Side-chain swaps in a minibinder against acyl-coenzyme A thioesterase 13

The target was acyl-coenzyme A thioesterase 13 from Diphyllobothriidae.

Target sequence: MSALAVVKIIRSLASDGGFNAVFAPLQVVLADQNCLKCRFQVTKETSNSLNTLHGGYIATLVDFISSVDLVRRGRLAHVSVELSTSYVKAAKMDSWVSVESYILKLGKTLAFCEVSLFDEASGSLLAKGKHTKYIMP

Starting binder sequence: GVRLKIANVKDPGGDPKKSLLRVLVFDKNEDSDDPEDDELVYVFTKVLPKAKARRIVSAVRRAKTAAEAEAILREAKAQ

In silico complex, binder last:
């Protein structure tokens, strides 16, 4: 599924008036067979009191982008089983963050997803998350 | 033409009267047999009563064009 199609998925999920609206600014960089790559700028609204990217936003992004990655692969309905996030380095307000999503294993019933966040300018790893999803029939 | 991907999941969040309905509407590329050449034109997601979800699925499956399917789903979204 093309990057343009992924933009439509993101926009639709972000426009439902719910929590996902915070992801409307995500930009799709690449969508190929293996990787879904997006980028975004850290804003005041997504920052903690230290003016770095909020850890809660990062955890929710791991959930959101891995879900988009499954939808683009034709798996439309799934629920979270486990979500984990490791925080490695703070992302400063106004910096650009690169997000990479990989489906490590896509089974009939379970999907194992990995999402990594990098500082776009330096390439440094900022955070890494894993998301196990139950694929509903 | 039109190509649809549909998930109609019963009892989301344990509510026995509801379905989670998600539909992807593709405008089929009539010059290609490769589904990768079809254009995704609309994504619908809503939790709604099971009977209503069934009616929407039936209506979109009868649609002859992607524009028809999209119009049906946009109306259902607004309700």
């Amino acid at each position: 599924m093309s990057a343009l199609a992924v933009v439509k998925i993101i926009r639709s999920l972000a426009s439902d008036g719910g929590f996902n609206a915070v992801f409307a600014p995500l930009q799709v960089v690449l969508a190929d067979q293996n990787c879904l790559k997006c980028r975004f700028q850290v804003t005041k609204e997504t920052s903690n009191s230290l003016n770095t990217l909020h850890g809660g936003y990062i955890a929710t992004l791991v959930d959101f982008i891995s879900s988009v990655d499954l939808v683009r692969r034709g798996r439309l309905a799934h629920v979270s089983v486990e979500l984990s996030t490791s925080y490695v380095k703070a992302a400063k307000m106004d910096s650009w963050v690169s997000v990479e999503s990989y489906i490590l294993k896509l089974g009939k019933t379970l999907a194992f997803c990995e999402v990594s966040l990098f500082d776009e300018a330096s390439g440094s790893l900022l955070a890494k998350g894993k998301h196990t999803k139950y694929i509903m029939p | 033409g039109v190509r649809l991907k549909i998930a109609n999941v019963k009892d989301p969040g344990g509510d026995p009267k509801k379905s989670l309905l998600r539909v992807l509407v593709f405008d089929k590329n009539e010059d290609s047999d490769d589904p990768e050449d079809d254009e995704l034109v609309y994504v619908f997601t809503k939790v709604l009563p099971k009977a209503k979800a069934r009616r929407i699925v039936s209506a979109v499956r009868r649609a002859k064009t992607a524009a028809e399917a999209e119009a049906i789903l946009r109306e259902a979204k607004a309700q």

All structures and binding outcomes described here came from computational prediction, and none was measured.

Candidate 1 carried the binder swaps Lys10Pro and Lys17Gly. As I read the prediction, the pair was a large gain for binding over the starting design. Neither lysine had kept a steady contact with the target. Pro10, in the first strand, grazed target Met136, while Gly17, in a loop, stayed clear. Nearby, binder Val9 settled against target Ala77 and binder Pro12 against target Val79. A change in local backbone shape may have brought these nonpolar groups together, though neither swap could be credited alone. This design became the parent sequence, the base for further swaps.

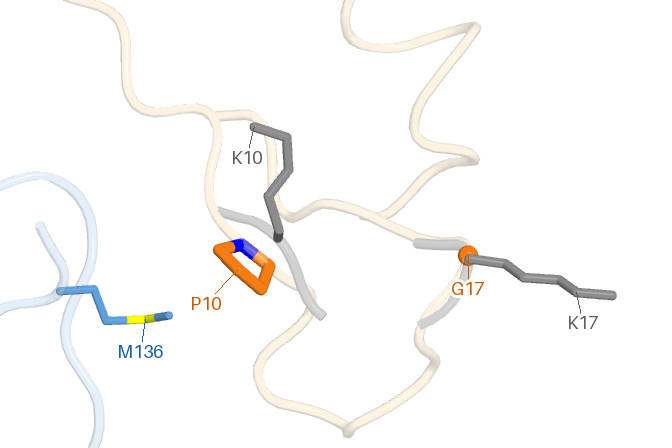
Lys10Pro and Lys17Gly, with old side chains in gray, new ones in orange and target Met136 in blue. Only one of the repeated predictions is pictured each time, with dashes for its possible hydrogen bonds; a bond that most other predictions lack is treated as absent in the text.

Candidate 2, with Phe26Tyr and Leu40Asp, was assessed against the parent sequence, and its predicted binding was worse. Tyr26 lay against target Met1 as phenylalanine had. Leu40, in the binder's third strand, had rested on target Ala5 and Ile9 and made a backbone hydrogen bond to target Lys8, whereas Asp40 only brushed Lys8. Binder Glu36 and Glu39 picked up contacts, but some packing at target Val71, Gly74 and Leu76 was lost. A carboxylate facing a nonpolar helix surface seemed the likelier cause. Both swaps were dropped.

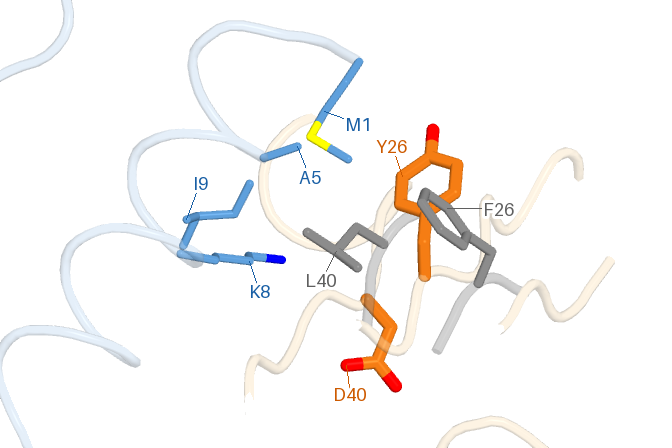
Leu40Asp and Phe26Tyr with target Met1, Ala5, Lys8 and Ile9.

Candidate 3 combined Ile6Val and Leu24Phe. Per the model, the pair probably lowered affinity a great deal. Binder position 6 skimmed target Leu76 with either side chain. Leu24, in the second strand, had sat against target Val71 and Leu76, and Phe24 kept both while also reaching target Met1 and Ile9. The added contacts did not explain the loss. The ring may have been too bulky, or the shorter valine may have supported the binder's fold less well. Neither was kept.

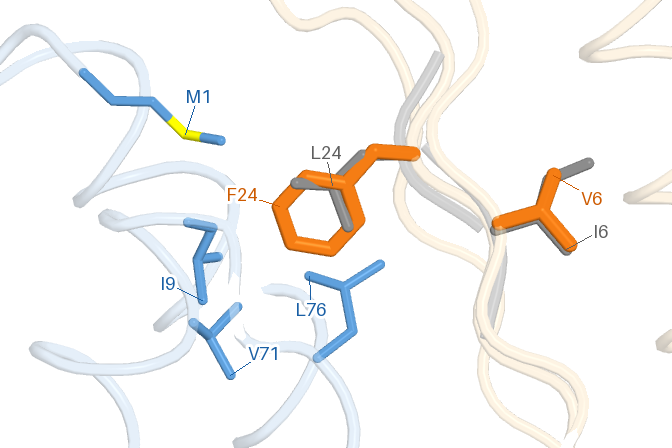
Leu24Phe and Ile6Val with target Met1, Ile9, Val71 and Leu76.

Candidate 4 carried Arg22Glu and, in comparison to the parent sequence, showed a large loss of predicted affinity. Arg22, in the second strand, had lain along target Leu76 and hydrogen bonded to its backbone. Glu22 still leaned on Leu76 but bonded to the backbone of target Ala77 instead, and binder Glu36 lost its bond to target Met1. Arginine can donate hydrogen bonds to a backbone carbonyl and glutamate cannot, which may be why this target loop favored it. Arg22 stayed.

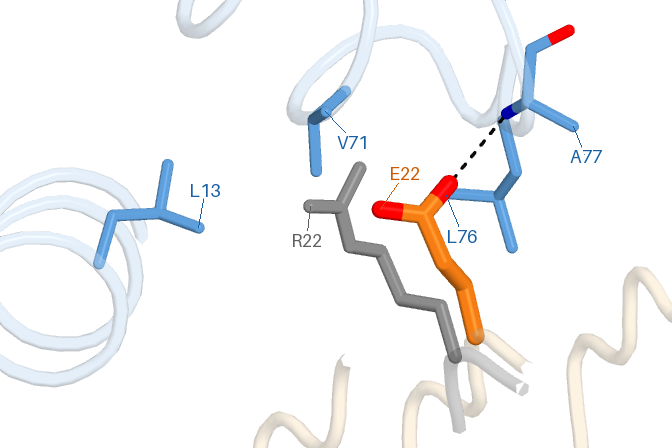
Arg22Glu with target Leu13, Val71, Leu76 and Ala77.

Candidate 5, Glu36Asp, modelled against the target, gave essentially no change in affinity. Glu36, in a binder loop, had hydrogen bonded to the backbone of target Met1, and the shorter aspartate only just reached that residue. The bond therefore appeared dispensable, at least with the negative charge preserved. The parent sequence was retained.

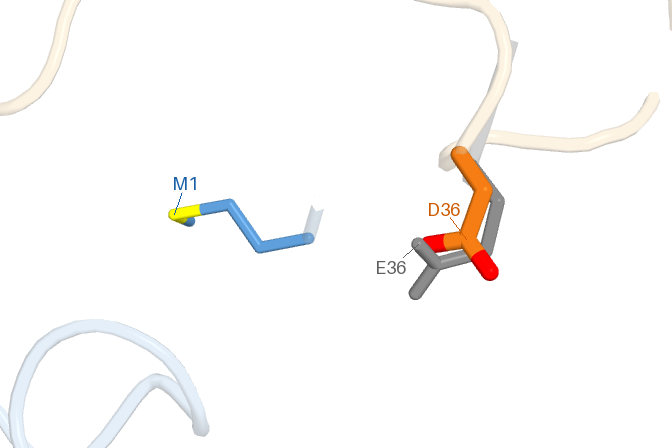
Glu36Asp with target Met1.

Candidate 6 paired Gly17Asp with Asp27Glu, and the expected effect was that binding got neither stronger nor weaker. Neither the loop position nor the second-strand position held a lasting contact with the target, before or after. The result suggested that binder position 17 did not specifically need glycine. The swaps were not carried forward.

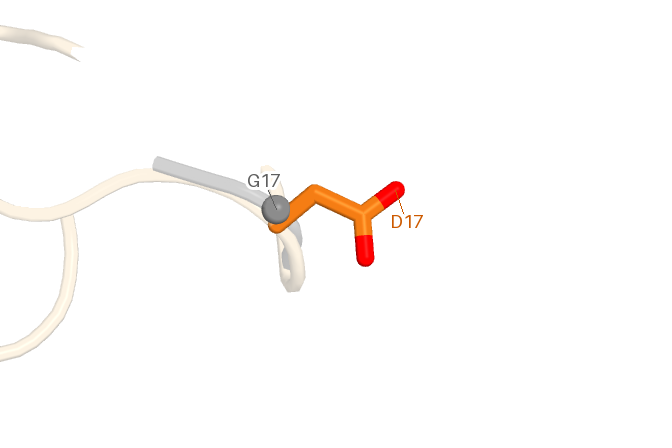
Gly17Asp, with no target residue near enough to be drawn.

Candidate 7 carried Lys5Gln, which by my reading of the model was a gain for binding. Lys5, in the first strand, had pressed against target Gly74 and Leu76. Gln5 made only glancing contact with these and with target Val71, so the contacts did not account for the improvement. One possibility was that a neutral amide cost less than a charge beside this nonpolar patch. Gln5 entered the parent sequence.

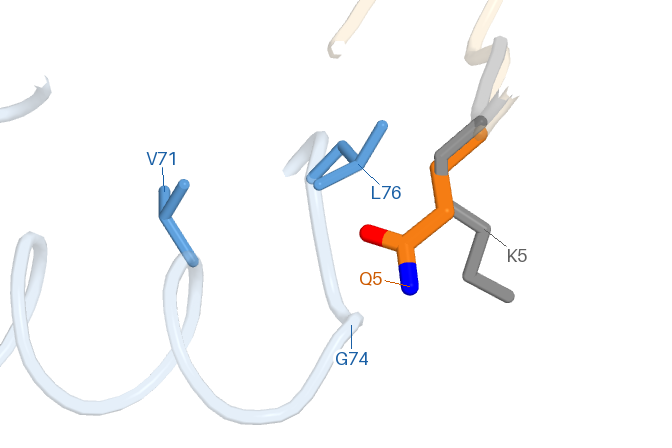
Lys5Gln with target Val71, Gly74 and Leu76.

Candidate 8, with Pro16Ser and Glu36Asp, was compared with the updated parent sequence, and its computed binding was about equivalent. Binder loop position 16 had no steady target contact as proline or serine. Asp36 again traded the hydrogen bond to the backbone of target Met1 for a faint touch, at no evident cost. Neither swap was adopted.

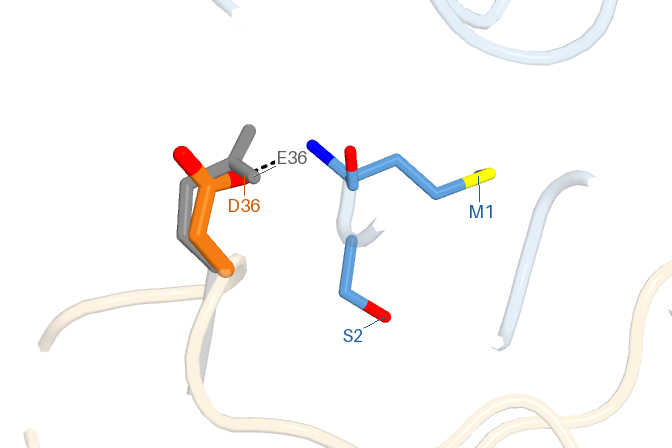
Glu36Asp with target Met1 and Ser2.

Candidate 9 combined Glu36Gln and Leu40Phe. According to the model, they probably cut affinity sharply. Gln36 let go of target Met1. Phe40 lay over target Ala5, Lys8 and Ile9 but lacked leucine's backbone hydrogen bond to Lys8. Binder Val43 also lost its packing against target Ser12, while binder Arg22 gained contact with target Val71. The larger ring may have shifted the third strand on the target helix, although the lost charge at position 36 could have contributed. Both swaps were set aside.

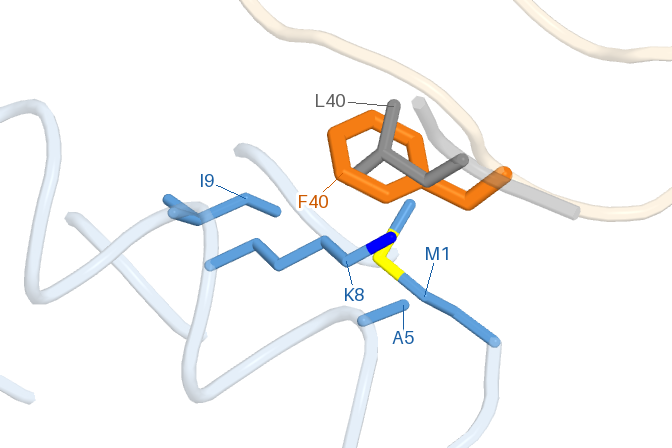
Leu40Phe with target Met1, Ala5, Lys8 and Ile9.

Candidate 10 carried Pro10Lys and Leu20Phe. Relative to the parent sequence, it showed a gain in predicted affinity. The restored Lys10 grazed target Met136 just as proline had. In the second strand, Leu20 had scarcely reached target Ala77, whereas Phe20 rested firmly against it. A broad ring covering a small nonpolar side chain was the more plausible source of the gain, though the swaps were not separated. Both went into the parent sequence.

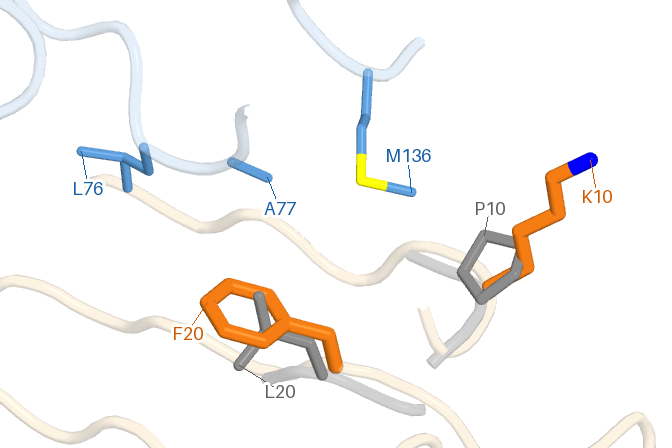
Leu20Phe and Pro10Lys with target Leu76, Ala77 and Met136.

Candidate 11, Lys10Pro with Lys52Arg, returned about the same computed affinity as the parent sequence. Binder position 10 kept its light touch on target Met136, and position 52, in the binder's first helix, made no steady target contact either way. Proline thus seemed to offer little here, hinting that the gain in candidate 1 owed more to removing Lys17. Both lysines, at 10 and 52, stayed.

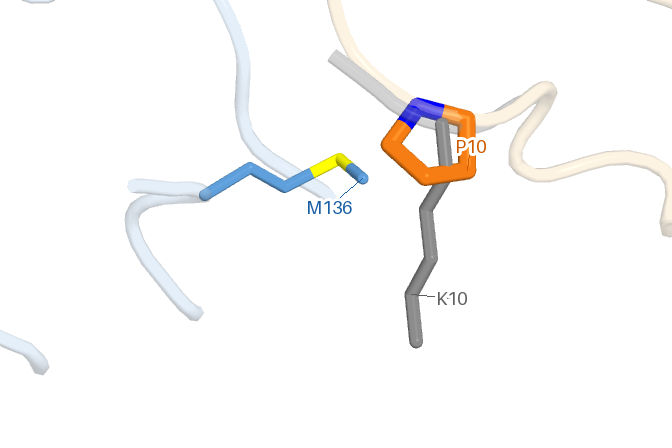
Lys10Pro with target Met136.

Candidate 12 paired Phe20Asp with Leu40Tyr, and the predicted effect was that binding got much weaker. The model could not place this binder on the target reliably, so no new contacts could be read. In the parent sequence, Phe20 had covered target Ala77 and Leu40 had met target Ala5 and Ile9. A charge at one nonpolar site and a bulky ring at the other may have unsettled both. The pair was discarded.

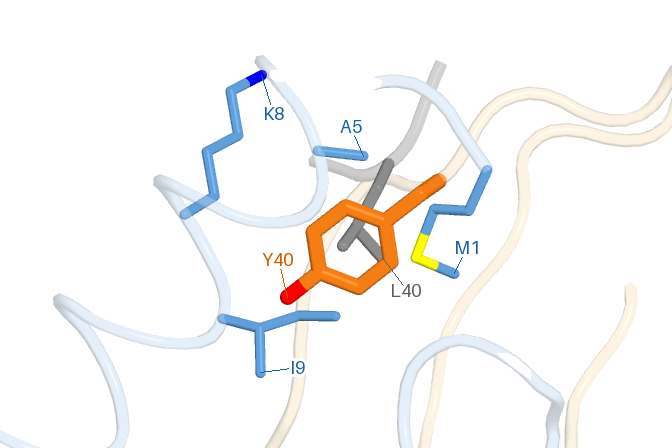
Leu40Tyr with target Met1, Ala5, Lys8 and Ile9.

Candidate 13 carried Leu40Phe alone. As I saw the prediction, it was a loss for binding. Phe40 kept leucine's contacts with target Ala5 and Ile9, added packing against target Lys8 and this time preserved the backbone hydrogen bond. Binder Val43, however, again lost its close fit with target Ser12, suggesting that the ring was accommodated at its neighbor's expense. The milder loss than in candidate 9 hinted that Glu36Gln had also cost something there, though the parent sequences differed. Leu40 stayed.

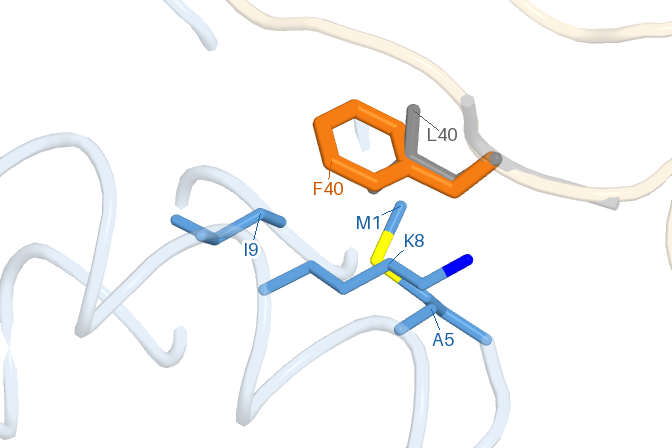
Leu40Phe beside target Met1, Ala5, Lys8 and Ile9.

Candidate 14, with Leu40Ser and Lys77His, was weighed against the parent sequence, and its modelled binding was far worse. Ser40 kept target Ala5 and the backbone bond to target Lys8, but the small polar side chain no longer met target Ile9. In the binder's second helix, Lys77 had formed a salt bridge with target Asp16, which the shorter, mostly uncharged histidine did not replace. Either loss could have mattered, and neither swap was kept.

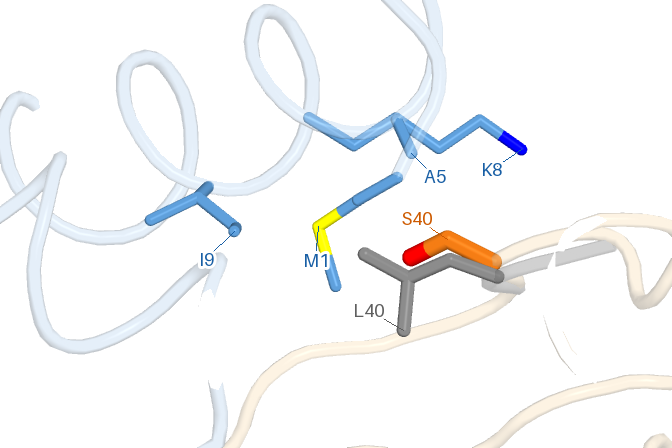
Leu40Ser with target Met1, Ala5, Lys8 and Ile9.

Candidate 15 combined Glu36Ala and Leu40His. Per the model, these probably lowered affinity by a wide margin. Ala36 gave up the hydrogen bond to target Met1. His40 held on to target Ala5 and the backbone bond to target Lys8, but both it and binder Val43 came away from target Ile9. As with aspartate and serine, a polar residue at position 40 left that isoleucine less covered, which plausibly explained part of the loss. The parent sequence was unchanged.

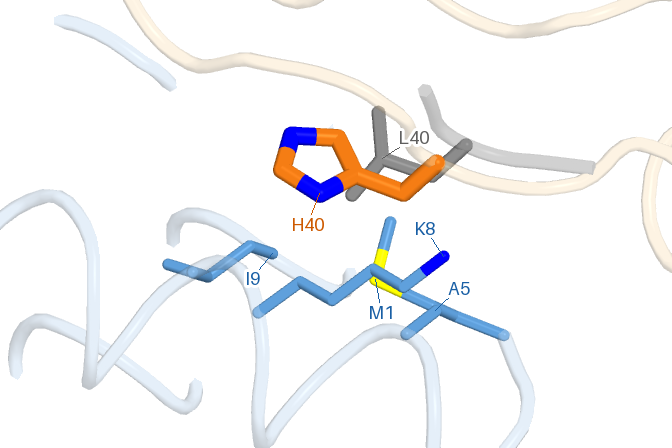
Leu40His with target Met1, Ala5, Lys8 and Ile9.

Candidate 16 carried Phe20Leu and Phe26Leu and, next to the parent sequence, showed a loss of computed affinity. These second-strand rings had rested against target Ala77 and Met1 respectively, and each leucine only skimmed its partner. Binder Leu24 gained contact with Met1 without making up the difference. Leucine apparently lacked the reach of a ring at one or both sites, and the phenylalanines stayed.

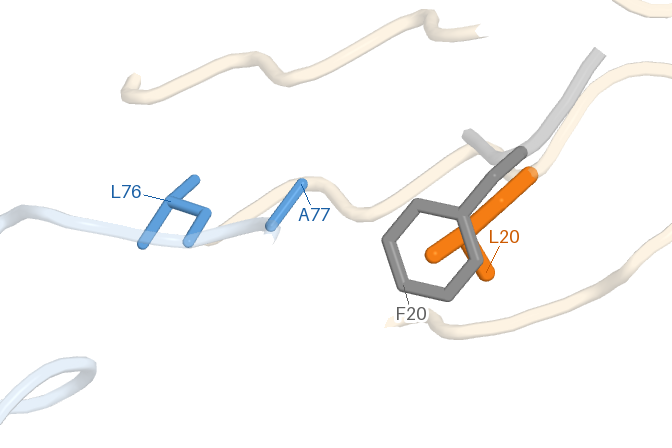
Phe20Leu with target Leu76 and Ala77.

Candidate 17, Glu39Gln, modelled against the target, gave a loss in affinity. Glu39, in the third strand, had formed a salt bridge with target Lys8, while the similarly sized but neutral glutamine found no steady partner. Binder Leu40 gained packing against Lys8, but binder Val9 slipped from target Ala77 and binder Pro12 from target Val79 and Met136. The charge pair seemed to matter, perhaps also for seating the binder as a whole. Glu39 was retained.

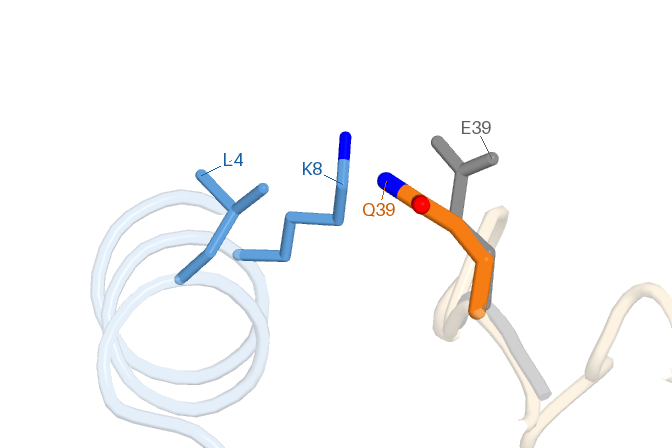
Glu39Gln with target Leu4 and Lys8.

The best design overall was candidate 10, which differed from the start by Lys5Gln, Lys17Gly and Leu20Phe. Its predicted binding was far better than that of the starting design, and its interface was modelled with confidence.

Final binder sequence: GVRLQIANVKDPGGDPGKSFLRVLVFDKNEDSDDPEDDELVYVFTKVLPKAKARRIVSAVRRAKTAAEAEAILREAKAQ

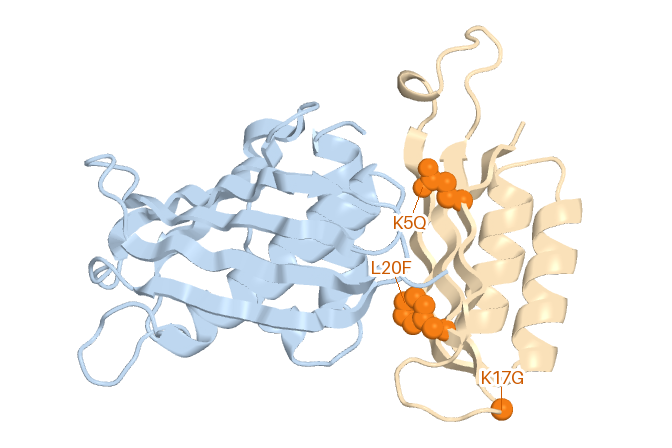
The whole final complex, with the target in pale blue, the binder in pale orange and side chains that differ from the start as orange spheres.

Along the target's N-terminal helix, the predictions favored aliphatic side chains flanked by complementary charges. Binder Leu40 and Val43 covered target Ala5, Ile9 and Ser12 and made backbone hydrogen bonds to target Lys8 and Ser12. An acid at binder position 39 was preferred opposite target Lys8. Binder Lys77 paired with target Asp16, though its contribution was never isolated.

Around target Val71, Leu76 and Ala77, the predictions favored the binder with arginine at 22 to bond to the loop backbone, leucine at 24, phenylalanine at 20 and neutral glutamine at 5. Binder Ala7, Val9 and Pro12 extended the nonpolar surface from target Leu76 to Val79 and Met136, and binder Phe26 covered target Met1. The evidence for positions 20, 24 and 26 came only from paired swaps. Binder positions 10, 16, 27 and 52 tolerated the changes tried, position 17 accepted glycine or aspartate, and position 36 accepted either acid.

The predictions disfavored reversing the charge at binder position 22, neutralizing position 39 and shrinking the rings at 20 and 26 together. Every candidate that replaced Leu40, whether with a charged, polar or aromatic side chain, was predicted to bind less well. Extra bulk accompanied a gain at position 20, where leucine had fallen short of the target, but accompanied losses at 24 and 40, where leucine already fitted.